Changing an antibody Fv against the ribonuclease VapC

The target was VapC from Actinomycetes, with this sequence: MRLVLDASVLIAWLDPEDAHHEQVLHALNGAAREEWAISSLTLAEVMTRAAADEERFAALGEAIADLELVVLPVDDGDAESLARLRSVSGLRMPDCCVLLTASAHGGRILSTDAQLVRRAGDLGLDARLP

The starting antibody fragment was: VH: QVQLQQSGPELVRPGASVKMSCKASGYEFNDPAFHWVKQRPGQALEWIGMILRVLDKATLNQKFRGKATLNVDKSSNTAYMQLSSLTSEDSAVYYCARQETYIRYWGQGTTLTVSS VL: DIQMTQSPASLSASVGETVTITCRASENIYNSLTWYQQKQGKSPQLLVYNADNLAEGVPSRFSGSGSGTQFSLKINSLQPEDFGGYFCQHFIDNYLTFGGGTKLEVK

Here is the predicted structure of the unmutated complex.
């Protein structure tokens, strides 16, 4: 099985002060034997939080690397799919990349964003709150 | 209210193909996934596959690869399933179902009889 | 593929009895289990989603429970309209499997 993470889940995992930390910790520990995947754009979204501070950026990069996530690309062949996903869902482009990653490569989405989970479900994708 | 209206019963000869339709109507989200399910008399439900309307992307049960082809017509909000190389084992009721988070809405079923 | 084992295959009970139907998954499916009722000659109808959430309009005598690999549907105080077929279903990673079904018959 494959678990596709959005930025909200990765942020909550890495930040003990995040309101969703305990729920995400429990969910991810329960899925520890599954493959954890993200879009390359989800990775960029998470790392943007520390992009202005080189020491913090490097520390964040190391913490993410230790998770051994499967990072899945977004390329020019995905443009039509992303446009369709955005047009129908009304979600922001980074969230559409999460939908694309799950639909193109398989897996279920894990997100703390209730709107993302609901919209993914409306489209027939497997998406869960922690 | 969401309603799924399936095409009428089919009586066909072995070796032929058949195409069934499932038209969705009613007020709700217009980009659902459609599922197709087979049920032989007195037997369990068997999942054939699903199609994501938004991406026109099908996922099939391995058992039905080469047997079933799923399509959607976005302009008419109609899902289609074609079954090929029909045998008596394909005689069944076929349901379509609409998924929006979970499967809540089912069509009335299409009876297919394959008879020599 | 995740296998769904539903038991019993058939069950006889009287009006007013309480019955339990079980479904076992070959792998952890978390809470991703749905229960349906199917009357003879009719399409399935949703009873329970996400293992323990009752669908709209379903009587409170129905309840679902379980997580992981073991799930149950309980029907308290059977009514005449409750006799018929019952199916469990998982949906995980955009793949779907039904249990073998349970035929609930009047004794």
């Amino acid at each position: 099985m494959r678990l596709v993470l959005d930025a909200s889940v990765l942020i909550a995992w890495l930040d003990p002060e995040d309101a969703h930390h305990e729920q995400v910790l429990h969910a991810l520990n329960g899925a520890a034997r599954e493959e954890w995947a993200i879009s390359s754009l989800t990775l960029a979204e998470v790392m943007t939080r520390a992009a202005a501070d080189e020491e913090r950026f490097a520390a964040l990069g190391e913490a993410i690397a230790d998770l051994e996530l499967v990072v899945l690309p977004v390329d020019d062949g995905d443009a039509e799919s992303l446009a369709r996903l955005r047009s129908v869902s009304g979600l922001r482009m980074p969230d559409c990349c999460v939908l694309l990653t799950a639909s193109a490569h398989g897996g279920r989405i894990l997100s703390t964003d209730a709107q993302l989970v609901r919209r993914a479900g409306d489209l027939g994708l497997d998406a869960r709150l922690p | 209210q969401v309603q799924l209206q399936q095409s009428g019963p089919e009586l066909v000869r072995p070796g032929a193909s058949v195409k069934m339709s499932c038209k969705a109507s009613g007020y709700e989200f217009n980009d659902p996934a459609f599922h197709w399910v087979k049920q032989r008399p007195g037997q369990a439900l068997e999942w054939i596959g699903m199609i994501l309307r938004v991406l026109d992307k099908a996922t099939l049960n391995q058992k039905f690869r080469g047997k079933a082809t799923l399509n959607v017509d976005k302009s008419s909000n109609t899902a289609y399933m074609q079954l090929s190389s029909l045998t008596s084992e394909d005689s069944a009721v076929y349901y379509c179902a609409r998924q929006e988070t979970y499967i809540r809405y089912w069509g009335q079923g299409t009876t297919l009889t394959v008879s020599s | 593929d995740i296998q769904m084992t539903q038991s019993p295959a058939s069950l006889s009970a009287s009006v007013g009895e309480t019955v339990t139907i079980t479904c076992r998954a070959s792998e952890n499916i978390y809470n991703s289990l749905t229960w349906y009722q199917q009357k003879q000659g009719k399409s399935p109808q949703l009873l329970v989603y996400n293992a323990d959430n009752l669908a709209e309009g379903v009587p409170s005598r129905f309840s679902g429970s379980g997580s992981g690999t073991q799930f149950s549907l309980k029907i308290n105080s059977l009514q005449p309209e409750d006799f018929g077929g019952y199916f469990c279903q998982h949906f995980i990673d955009n793949y779907l499997t039904f249990g073998g079904g349970t035929k609930l018959e009047v004794k």

Residues marked HC or LC belong to the antibody's heavy or light chain, and unmarked residues belong to the target. Numbering is sequential along each chain, with no antibody scheme applied. All structures and effects described here come from a structural model and, however plausible, have not been verified by experiment.

The site had two sides. The heavy chain covered a largely nonpolar patch around L85, V88 and L123 and reached the G121 to L125 stretch. The light chain faced M1 and a charged cluster of E34, R108, D126 and R128.

The first candidate combined HC L52Y, HC Q99K and LC I92R. HC L52 had rested on G124 and L125, HC Q99 on G124, and LC I92 on M1 and R108. The predicted effect was strongly negative. The model could not place the antibody reliably. Added bulk near G124 or positive charge beside R108 may have been responsible, but the changes could not be separated.

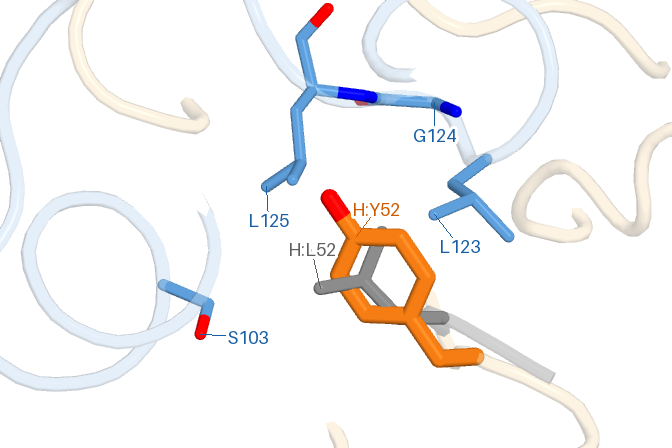
HC L52Y overlaid on the earlier pose near S103, L123, G124 and L125, with the old side chain gray, the new one orange and target residues blue. These views use one predicted model apiece and draw its polar contacts as dashes; the text goes by what most predictions agree on, which may be fewer bonds.

Next came HC D31G in CDR-H1, where the aspartate lay against V88. The calculation was indifferent. Glycine only grazed V88, D122 and L123, so the aspartate side chain had probably contributed little.

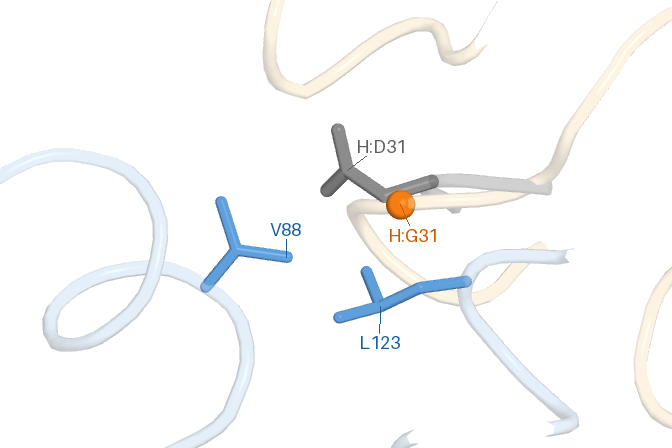
HC D31G beside V88 and L123.

HC A33Q lengthened a CDR-H1 residue that just brushed L123 and G124. It was heavily disfavored by the calculation, and no dependable binding mode emerged. There was probably too little room here for glutamine.

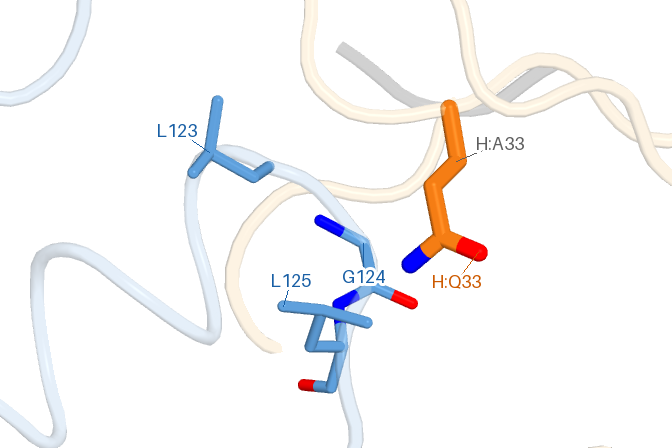
HC A33Q overlaid on the earlier pose near L123, G124 and L125.

HC F29L, HC D31N and LC D93E were tried together. HC F29 had covered V88, D122 and L123, and HC D31 had touched V88. LC D93 had met M1 and G107 and hydrogen-bonded to the R2 and R108 backbone, with its charge close to D126. The net predicted effect was neutral. HC L29 lost steady contact, HC N31 kept V88, and LC E93 formed a salt bridge with R108 but approached the like-charged E34. Gains and losses may have cancelled.

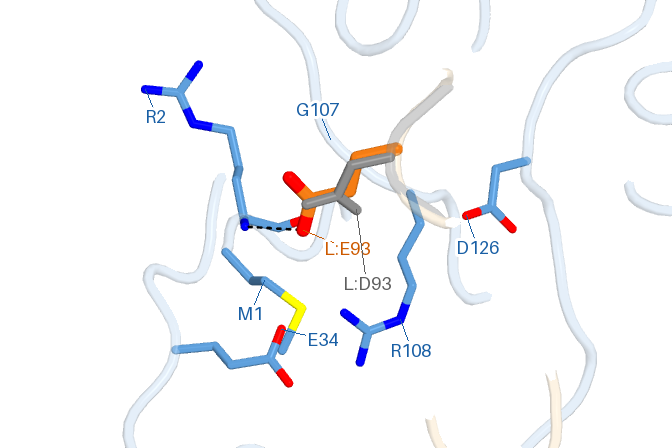
LC D93E among M1, R2, E34, G107, R108 and D126.

HC K57E reversed a charge in CDR-H2, where the lysine lightly touched S103 and A104. The calculation came out strongly against it and gave no trustworthy complex. Such faint contacts did not explain so large an effect.

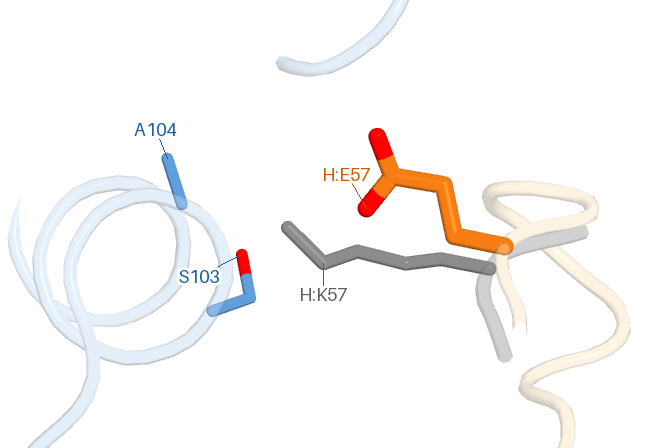
HC K57E overlaid on the earlier pose near S103 and A104.

HC N30T replaced a CDR-H1 residue with no consistent target contact. The prediction hardly moved. Threonine reached D122, apparently to little benefit, and the starting design remained the running best.

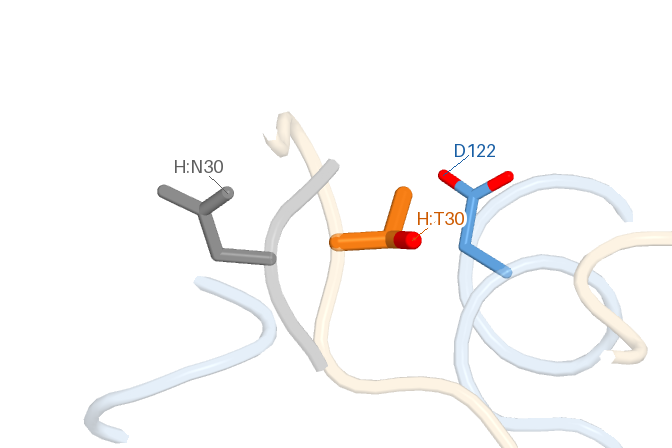
HC N30T beside D122.

HC L52M exchanged the CDR-H2 leucine on G124 and L125 for an unbranched side chain. The predicted effect was positive, and this became the running best. Methionine lay against S103, L123 and L125. HC M50 now met G124, and HC Q99 and HC T101 gained hydrogen bonds to G121 and D122, although LC D93 lost its bond to R2. A flexible nonpolar chain probably let the heavy chain settle better than leucine did, without tyrosine's bulk.

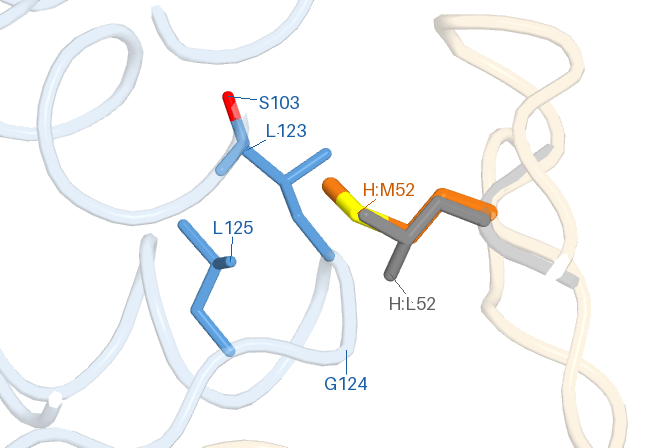
HC L52M near S103, L123, G124 and L125.

HC V54I added one carbon to a CDR-H2 valine nestled among R84, L85, V88 and L123. The predicted effect was sharply negative. Isoleucine kept R84 and V88 but lost both leucines, suggesting that it was too large to sit as deeply in the hollow.

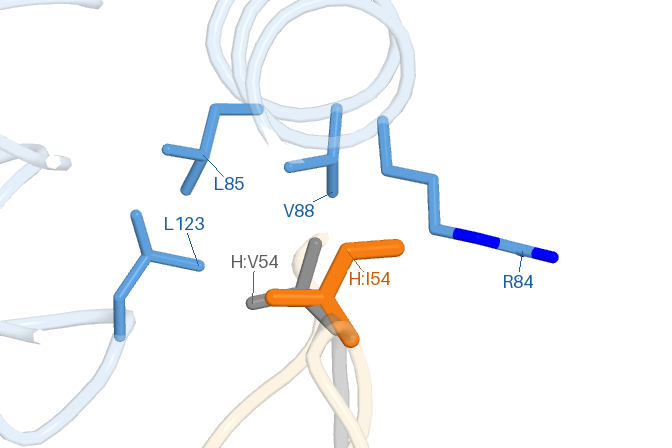
HC V54I among R84, L85, V88 and L123.

LC D93Y, in CDR-L3, replaced an aspartate that touched M1 and bonded to the R108 backbone, still with its charge near D126. The calculation favored it, and it was carried forward. Tyrosine spread across M1, E34, G107 and R108, hydrogen-bonded to E34 and kept the main-chain bond to D126. Broader packing and relief from charge repulsion probably outweighed the loss of HC M50 on G124 and LC I92 on M1.

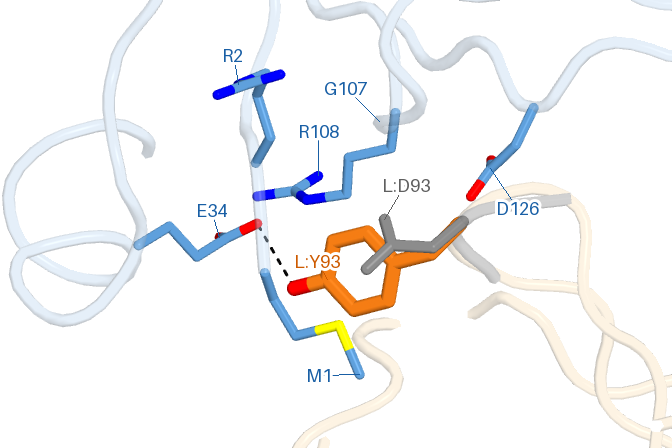
LC D93Y among M1, R2, E34, G107, R108 and D126.

Another candidate joined HC N30D, HC D31N, HC T101S and LC N31D. HC N30 had skimmed D122, HC D31 had leaned on V88, HC T101 had hydrogen-bonded to G121 and D122, and LC N31 had only brushed R128. Together they had a positive predicted effect and were all kept. LC D31 formed a salt bridge with R128, HC S101 and HC N31 preserved the earlier contacts, and HC D30 made no lasting one. HC M50 regained G124 while HC M52 left S103. The salt bridge was a plausible source of the gain, but was not tested alone.

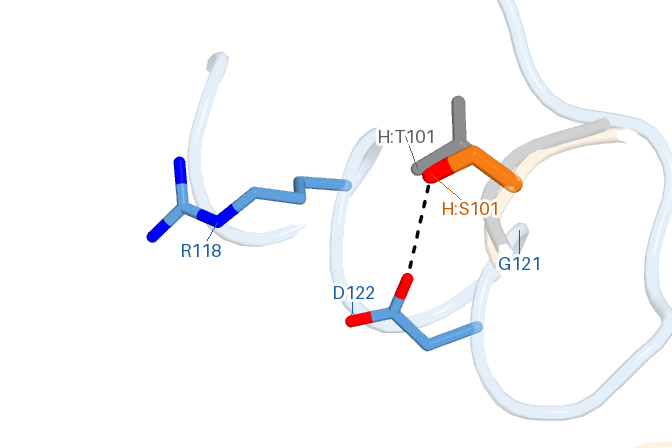
HC T101S near R118, G121 and D122.

HC V54I then returned with HC L55P, HC E100D and LC D31Y. HC V54 had filled its hollow, HC L55 had covered S81 and L85, HC E100 had grazed G121 and D122, and LC D31 had paired with R128. This set was strongly disfavored, leaving the antibody's placement uncertain. HC V54I had been costly alone and may have sufficed, though proline could have distorted CDR-H2 and tyrosine could not keep the salt bridge.

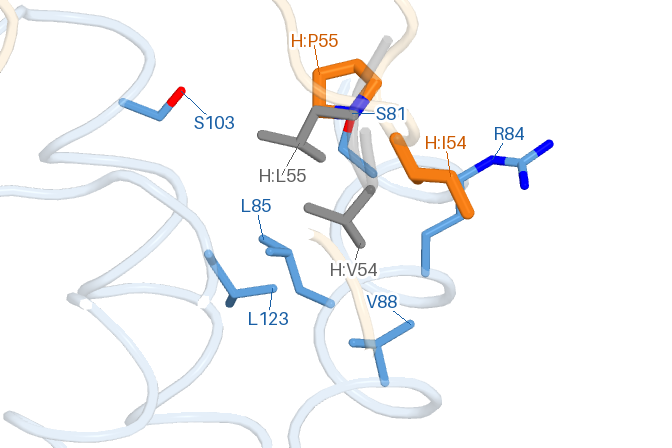
HC V54I and HC L55P overlaid on the earlier pose near S81, R84, L85, V88, S103 and L123.

HC E28T, HC F29W and LC N50F followed. HC E28 had no regular partner, HC F29 sat on V88, D122 and L123, and LC N50 hydrogen-bonded to R128. The calculation favored the combination, making it the running best. Tryptophan kept the phenylalanine's contacts, reached R119 and hydrogen-bonded to the D122 backbone. LC F50 lay against R128, which lost its bond to LC S32, and HC T28 stayed clear of the target. Either new ring may have helped, since aromatic faces pack well against arginine.

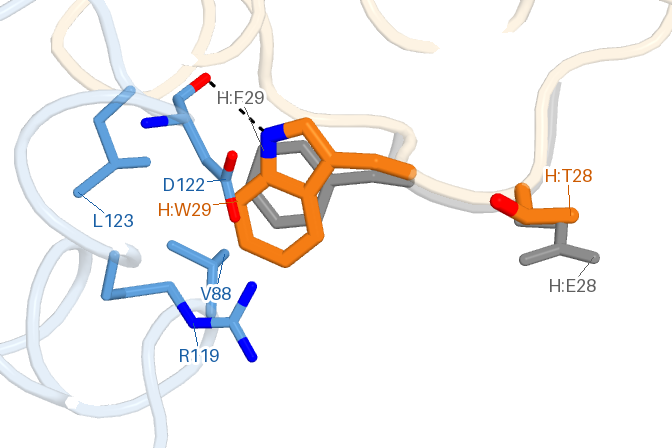
HC F29W and HC E28T, with V88, R119, D122 and L123.

HC N31D restored the original residue where asparagine touched V88. The predicted effect was negligible, and the running best stood. Aspartate kept that contact, and HC Q99 picked up a bond to the G121 backbone. As with glycine earlier, the position seemed tolerant.

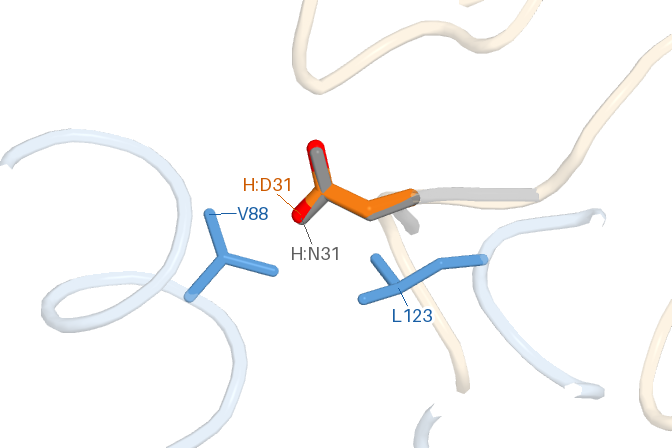
HC N31D beside V88 and L123.

HC P32Y, LC E27V and LC Y93I were combined next. HC P32 had brushed D122 and L123, LC E27 had touched M1, and LC Y93 had spanned M1, R2, E34, G107 and R108. The predicted effect was negative. LC I93 met M1, G106 and G107 but lost the charged residues, LC V27 left M1, and HC Y32 touched D122. HC A33, HC K57 and HC Q99 gained hydrogen bonds, while HC W29 and LC N94 lost theirs. Removing the tyrosine probably contributed, though it was not isolated.

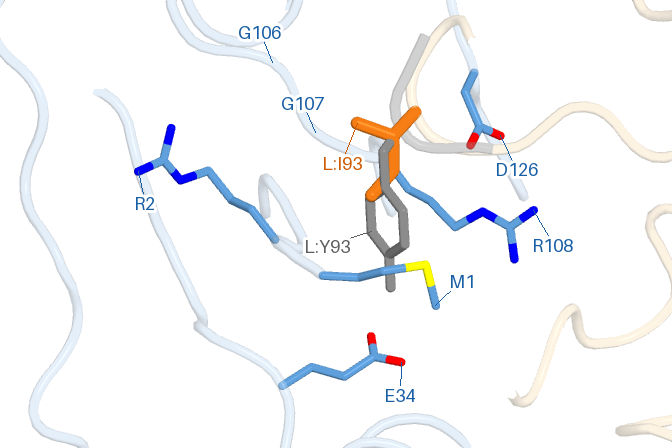
LC Y93I among M1, R2, E34, G106, G107, R108 and D126.

The best design overall carried HC E28T, F29W, N30D, D31N, L52M and T101S, with LC N31D, N50F and D93Y. It was strongly favored over the start, and its interface was predicted with confidence. Its sequence was: VH: QVQLQQSGPELVRPGASVKMSCKASGYTWDNPAFHWVKQRPGQALEWIGMIMRVLDKATLNQKFRGKATLNVDKSSNTAYMQLSSLTSEDSAVYYCARQESYIRYWGQGTTLTVSS VL: DIQMTQSPASLSASVGETVTITCRASENIYDSLTWYQQKQGKSPQLLVYFADNLAEGVPSRFSGSGSGTQFSLKINSLQPEDFGGYFCQHFIYNYLTFGGGTKLEVK

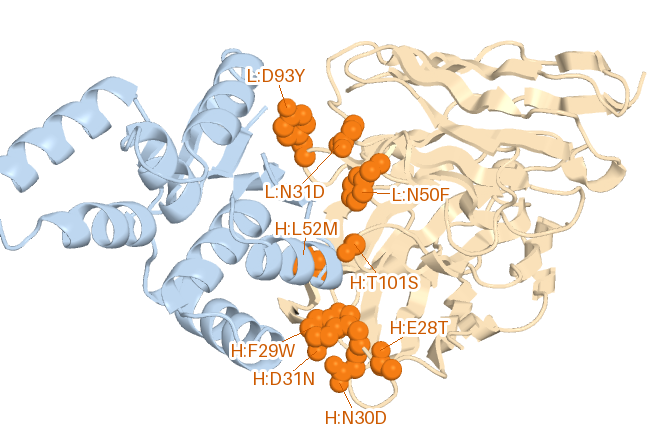
The final complex, with the target pale blue, the antibody pale orange and side chains that differ from the start as orange spheres.

For this target, the predictions favor closely fitted nonpolar side chains around L85, V88 and L123: valine at HC 54, flexible methionine at HC 52 and, less certainly, tryptophan at HC 29. HC L55 completes that patch, HC 101 holds G121 through its backbone, and HC 30 and 31 appear permissive. On the charged side, they favor tyrosine at LC 93, joining LC Y30 against E34 and R108. An acid at LC 31 and an aromatic ring at LC 50 appear to suit R128, though both were favored only in combinations. The predictions argue against enlarging HC A33 or HC V54, and against reversing the charge of HC K57.